Nanobody substitutions against a type II toxin-antitoxin system HigB family toxin

Target, the HigB family toxin: MHVISEKMLREFWVVHPDSEAPLRAWSRVVNQAKWKTFADVREAIPHADLVGDLTVFNIGENRYRLIVAVHTNRGKVFVRHVLTHPEYDRGQWKEKPSPPRHQSKTKAPQRKDKPE

Starting nanobody, numbered sequentially like the target: EVQLVESGGGLVQAGDSLRLSCTASGRTDGPFLTAWFRQAPGKEREFVSVIVWINGIKDYADSVRGRFSISADSAKNTVYLQMNSLKPEDTAVYYCAVNEKLSDRTARSRGAYDHWGQGTQVTVSS

A model of the two together, with the target as the first chain:
Amino acid sequence: MHVISEKMLREFWVVHPDSEAPLRAWSRVVNQAKWKTFADVREAIPHADLVGDLTVFNIGENRYRLIVAVHTNRGKVFVRHVLTHPEYDRGQWKEKPSPPRHQSKTKAPQRKDKPE
Amino acid sequence: EVQLVESGGGLVQAGDSLRLSCTASGRTDGPFLTAWFRQAPGKEREFVSVIVWINGIKDYADSVRGRFSISADSAKNTVYLQMNSLKPEDTAVYYCAVNEKLSDRTARSRGAYDHWGQGTQVTVSS
Repeated sequence: MHVISEKMLREFWVVHPDSEAPLRAWSRVVNQAKWKTFADVREAIPHADLVGDLTVFNIGENRYRLIVAVHTNRGKVFVRHVLTHPEYDRGQWKEKPSPPRHQSKTKAPQRKDKPE
Repeated sequence: EVQLVESGGGLVQAGDSLRLSCTASGRTDGPFLTAWFRQAPGKEREFVSVIVWINGIKDYADSVRGRFSISADSAKNTVYLQMNSLKPEDTAVYYCAVNEKLSDRTARSRGAYDHWGQGTQVTVSS
């Protein structure tokens, strides 16, 4: 699987240095993996949770949460959030993107089409 | 190449506690697992405990479960083994081990690990 973006991981561990070793280990596992199902994900990294269409990993003995979108058909893993445990518990990462402050009447969700 | 140094061994009496340390240094891409093994005189090296670096999941041999505790300090590149309620049968050389390469072998197997420390002696007298 190809991780997109490793930059988000690096930016997080600059602020939280004790997350670097766990996050680097996570990235190396994912880069070597060929996941087809969520069962494959949990086999490779035990205690992964599926929350809607996102996958949540515990990082660093429950101090951090890594939230990703796994696209098995493309062989890609998109990093969505890297959070502290308190930030995760607040649940704001589950919210749909806010509408733009400048609301457009043409906001048809054509970007939500099936093809990626 | 990664280098592992164990410390904290010694001579203690049954019922005492010890804390072992395993400090990693040198070139490393970061391990996936860090484990403790032990070898008593005349016996094969046996699994004691392991910690998974990603998420901190821990496992223990049945003979030490509830008495020993493994932990990691990522900032210090150090893994600890807290050994409580020590028994004479815990007498062994204790080794730390890491894998720098993913293995399809079980984390309890010696073969899952590609780098080893030189060991620290723990002796528990009755």

All structures and effects described here are computational predictions, and none has been confirmed by experiment.

Trial 1. D29S/I54L is predicted to impair binding severely. In the starting design, D29 in CDR1 rests against target R28, while I54 in CDR2 nestles among target A25, W26, V29 and I45, its backbone hydrogen-bonded to that of G60. The variant cannot be placed reliably on the target. Leucine's different branching may fit this hydrophobic pocket poorly, but the two substitutions cannot be separated.

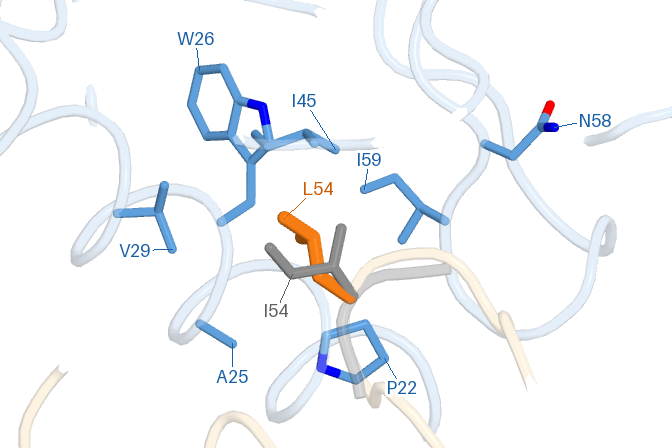
I54L laid onto the earlier pose near target A25, W26, V29 and I45, with the old side chain gray, the new one orange and target residues blue. Each close-up shows one of several predicted models, with close polar atoms joined by dashes; only those that persist from model to model count as bonds in the text.

Trial 2. With I57Q, predicted binding is stronger. The CDR2 isoleucine only leans on target H47, whereas glutamine hydrogen-bonds to it, suggesting that the histidine favors a polar partner. Q57 enters the working design.

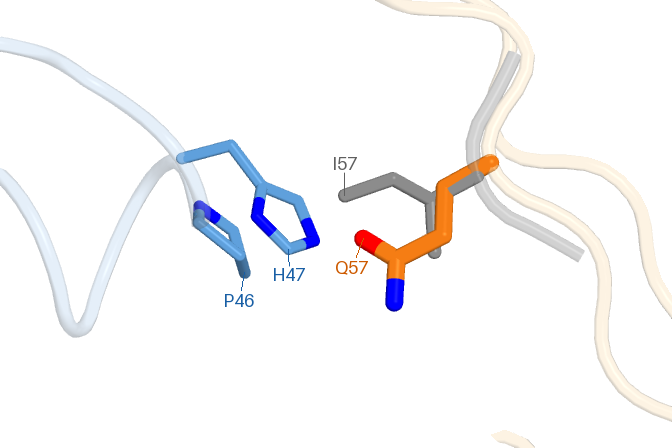
I57Q beside target P46 and H47.

Trial 3. F32I improves the modelled interface. In CDR1, isoleucine keeps the phenylalanine's contacts with target R28 and V29 but gives up A25. Elsewhere, binder D29 gains a salt bridge to R28, and E100 in CDR3 gains side-chain contact with R28 and a backbone hydrogen bond to target Q32. The smaller residue may let both loops settle against the helix. I32 is kept.

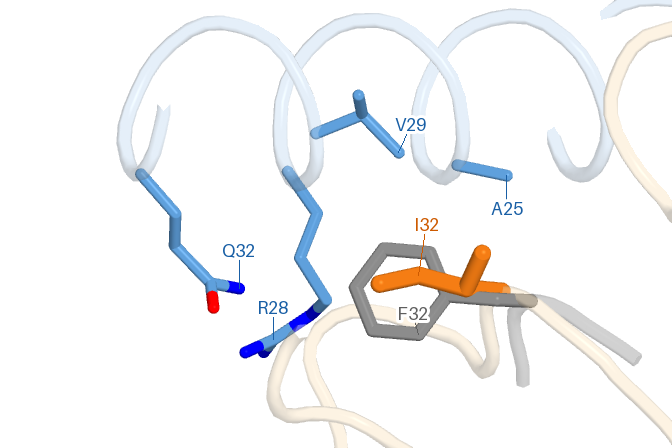
F32I with target A25, R28, V29 and Q32.

Trial 4. G30D/I54S makes a far poorer predicted binder. The backbone of G30 in CDR1 hydrogen-bonds to target R28, but D30 finds no consistent partner. The nanobody adopts a different pose, with S54 out of the hydrophobic pocket and hydrogen-bonded to target E11. Losing a nonpolar anchor could explain the move, though the aspartate may contribute.

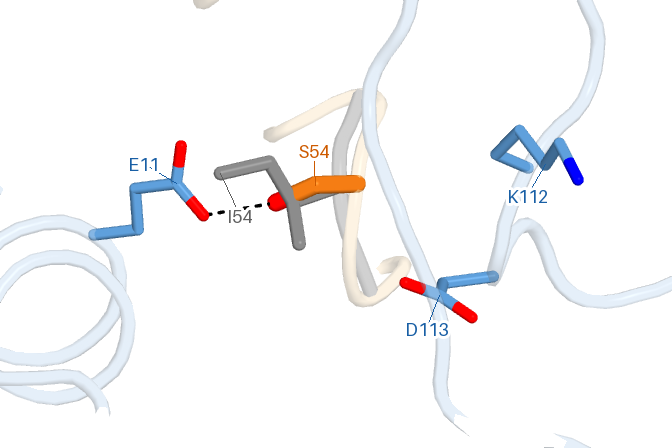
I54S near target E11, K112 and D113, with the old binder laid onto the new pose.

Trial 5. N55F is expected to hurt binding badly. In the working design, N55 in CDR2 lies against target N58 and forms a backbone-to-backbone hydrogen bond with E61. The variant has no dependable modelled position. A large ring may be hard to accommodate where the two backbones run so close.

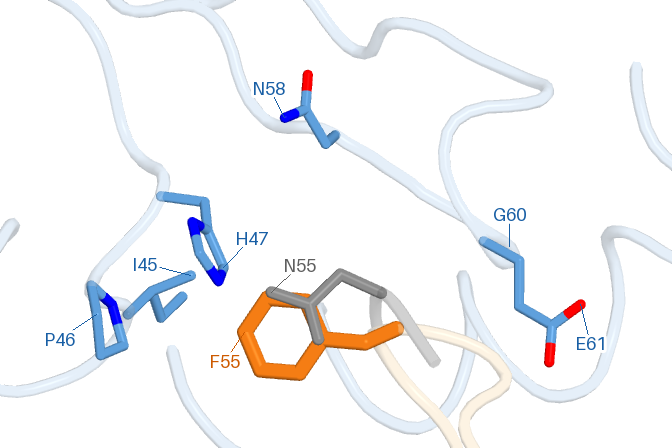
N55F near target H47, N58, G60 and E61.

Trial 6. Predicted binding is much weaker with I54K, and no reliable arrangement of the complex emerges. Lysine would bring a charge into the pocket that isoleucine fills between target A25, W26, V29 and I45, and burying it there is probably costly.

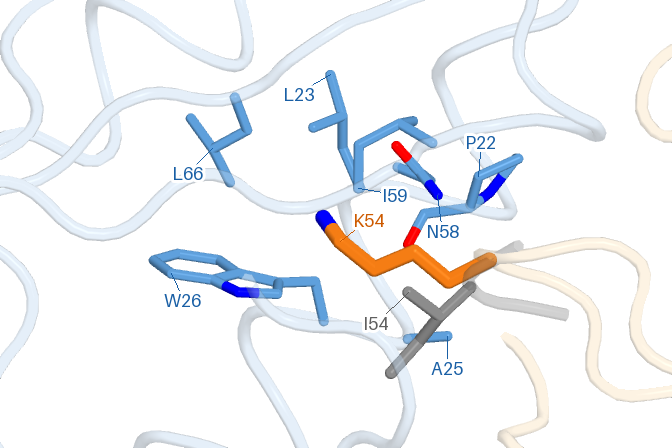
I54K laid onto the earlier pose, near target A25, W26, N58 and I59.

Trial 7. The modelled interface deteriorates with Q57L. Leucine touches target P46 and H47 but cannot make glutamine's hydrogen bond to the histidine. Binder I32 and E100 also lose side-chain contact with target R28, and E100 loses its bond to Q32. As in trial 2, the polar side chain seems the better match for H47.

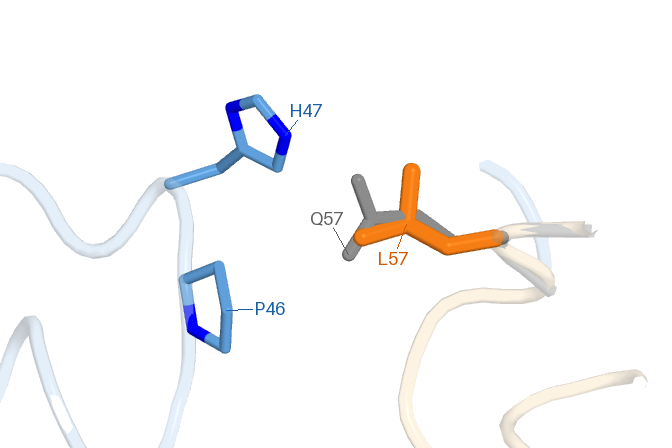
Q57L beside target P46 and H47.

Trial 8. G30L is predicted to impair binding greatly. Glycine offers target R28 a backbone hydrogen bond, and with leucine the nanobody's placement becomes uncertain. The branched side chain may sit awkwardly here, but there are no trustworthy contacts to show why.

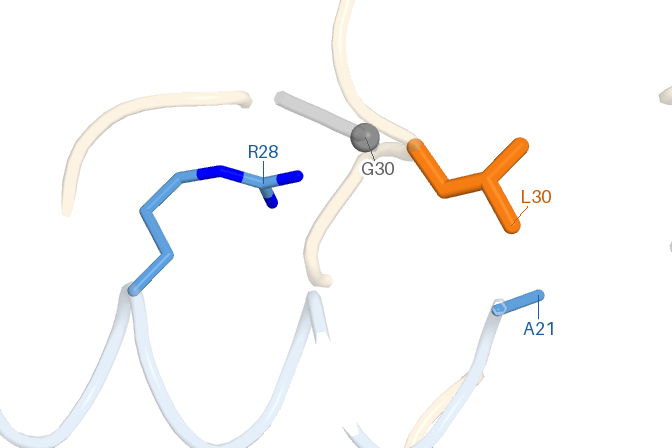
G30L near target A21 and R28.

Trial 9. W53Y/Q57N is a much poorer predicted binder, with no credible docked position. In CDR2, W53 covers target A21 and Q57 hydrogen-bonds to H47. Tyrosine offers less nonpolar surface and asparagine has a shorter reach, so either or both could be responsible.

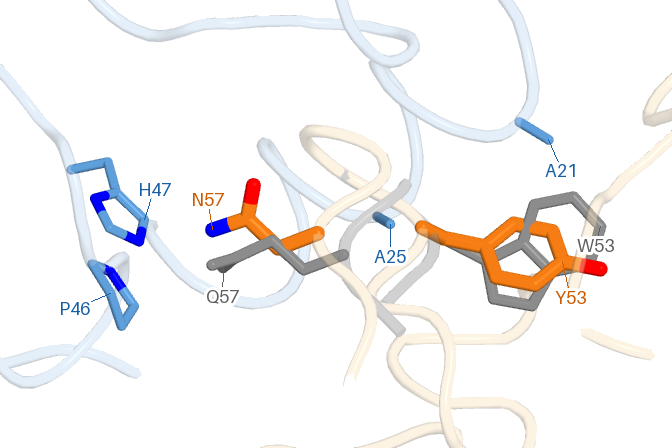
W53Y/Q57N with target A21, A25, P46 and H47.

Trial 10. N55K/K101N weakens predicted binding sharply. K55 keeps the backbone bond to target E61 but contacts H47 instead of N58. In CDR3, K101 only grazes target Q32, whereas N101 hydrogen-bonds to it. These contacts do not explain so large a loss, and neither substitution can be singled out.

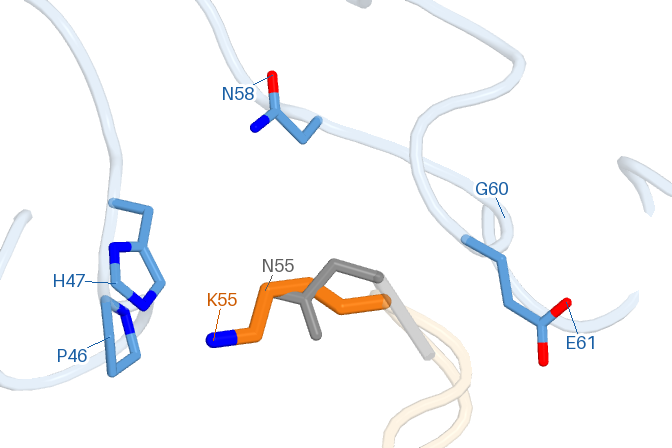
N55K among target P46, H47, N58, G60 and E61.

Trial 11. With I54Y the modelled interface deteriorates drastically, and the nanobody is no longer placed with any certainty. The pocket formed by target A25, W26, V29 and I45 is probably too tight for an aromatic ring bearing a hydroxyl.

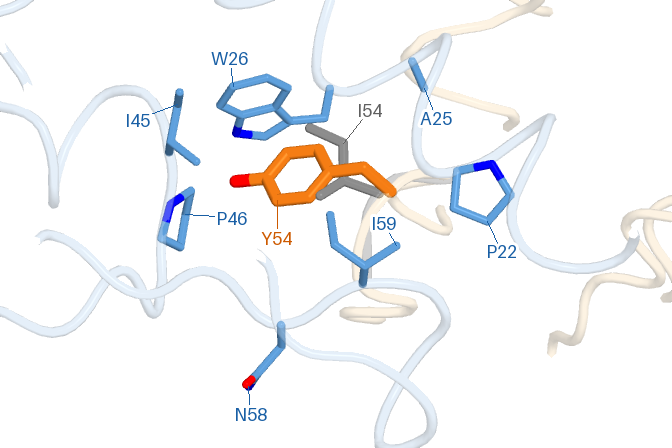
I54Y near target A25, W26, I45 and I59.

Trial 12. I54M is expected to hurt binding. Methionine keeps the backbone bond to target G60 and the contacts with W26 and I45, and reaches I59, but loses A25 and V29. The loss is milder than with lysine or tyrosine, suggesting that the pocket accepts a flexible nonpolar chain but prefers isoleucine's compact, branched shape.

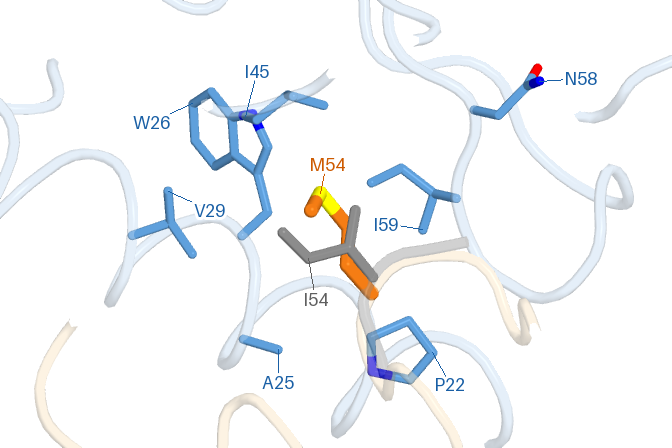
I54M among target A25, W26, V29, I45 and I59.

Trial 13. G56R gives weaker predicted binding. The CDR2 glycine only brushes target E61, while arginine lies along G60 and E61 without forming a salt bridge. The added contact may not repay the cost of confining a long, charged side chain.

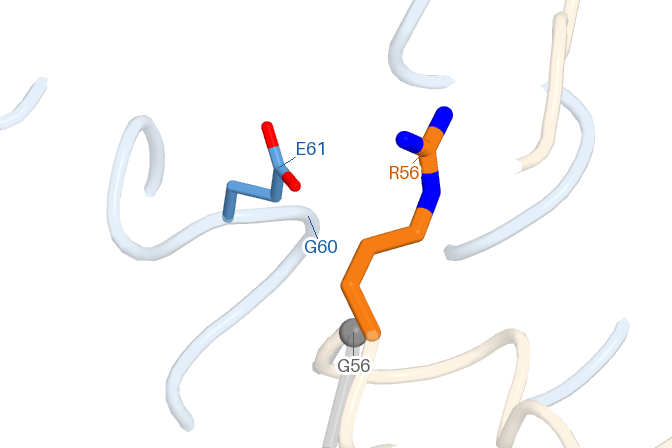
G56R beside target G60 and E61.

Trial 14. G56Y is predicted to improve binding. Where glycine hardly meets the target, tyrosine lies against P22 and G60. Aromatic rings pair well with proline, and this contact, which arginine does not make, plausibly accounts for the difference. Y56 joins the working design.

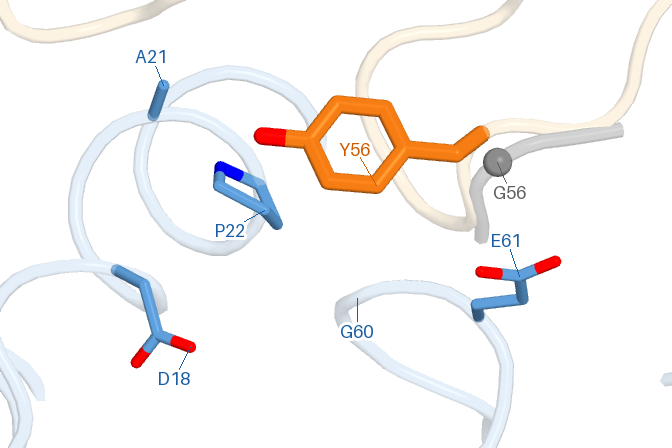
G56Y with target A21, P22, G60 and E61.

Trial 15. E100L leaves predicted binding essentially unchanged. The backbone of E100 hydrogen-bonds to target R28 and Q32. Leucine keeps the bond to Q32 and meets R28 through side-chain contact instead, so the negative charge appears dispensable. The working design retains E100.

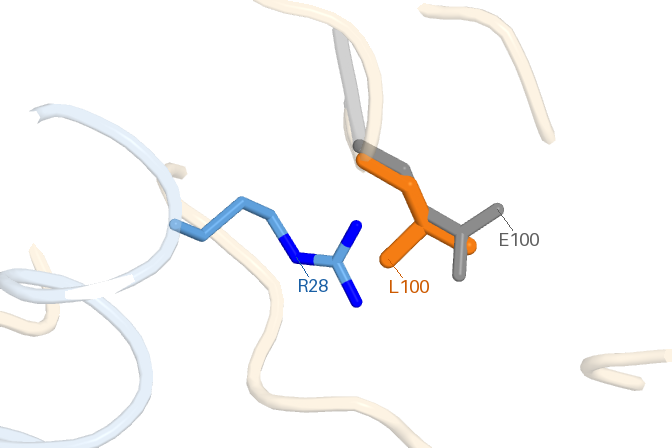
E100L beside target R28.

Trial 16. D29Y is expected neither to help nor to hurt appreciably. The aspartate's salt bridge to target R28 is lost, and tyrosine only skims R24. Binder E100 takes up a salt bridge with R28, which may compensate. D29 stays.

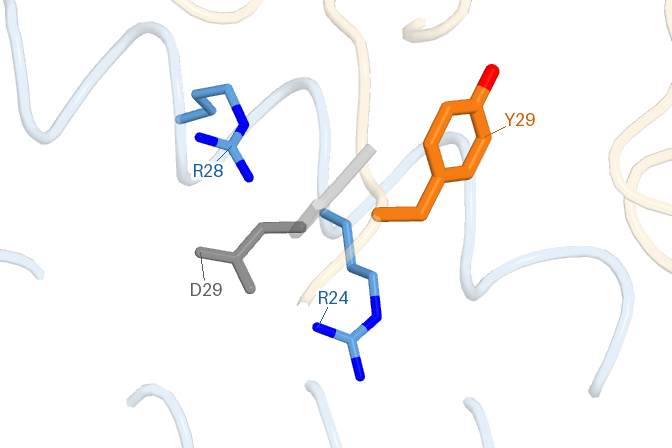
D29Y near target R24 and R28.

Trial 17. G30F/E100L is a better predicted binder. F30 keeps glycine's backbone bond to target R28 and adds contacts with E20, A21 and R24. L100 lies against R28 and keeps the backbone bonds to R28 and Q32, while binder D29 loses its salt bridge. Since E100L alone is neutral, the gain probably comes from F30, though the two may cooperate. A flat ring may suit this helix face better than the leucine of trial 8, although that trial also lacks Y56 and L100. Both substitutions are kept.

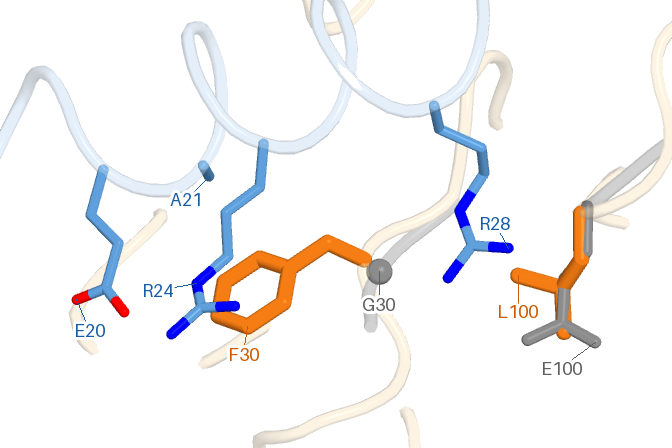
G30F/E100L with target E20, A21, R24 and R28.

The best design overall carries G30F/F32I/G56Y/I57Q/E100L. It is a far better predicted binder than the starting nanobody, and its interface is modelled with confidence.

Final sequence: EVQLVESGGGLVQAGDSLRLSCTASGRTDFPILTAWFRQAPGKEREFVSVIVWINYQKDYADSVRGRFSISADSAKNTVYLQMNSLKPEDTAVYYCAVNLKLSDRTARSRGAYDHWGQGTQVTVSS

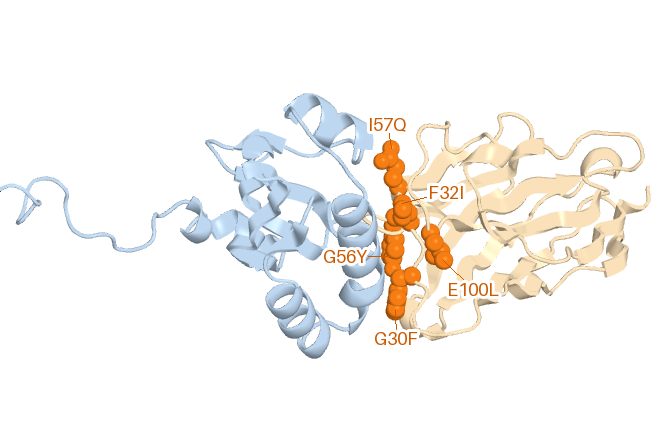
The final complex, with the target pale blue, the binder pale orange and the side chains that differ from the start as orange spheres.

The predictions favor a binder that covers the target helix from E20 to Q32 and anchors CDR2 beside it. Isoleucine at binder position 54 fills the pocket of target A25, W26, V29 and I45, with a backbone bond to G60. Aromatic side chains suit binder position 30, over target E20, A21 and R24, and position 56, against P22. Binder W53 on target A21 and N55 on N58 are best retained, though W53 is only changed as part of a pair. Glutamine is preferred at binder position 57, although its bond to target H47 is not evident in the final model.

Around target R28, V29 and Q32, the models favor nonpolar contact from binder I32 and L102, plus backbone hydrogen bonds from positions 30, 100 and 102. Position 100 accepts leucine or glutamate, and a salt bridge to R28 appears optional. The predictions argue against lysine, tyrosine or even methionine at binder position 54, phenylalanine at 55, arginine at 56, and leucine at 30 or 57.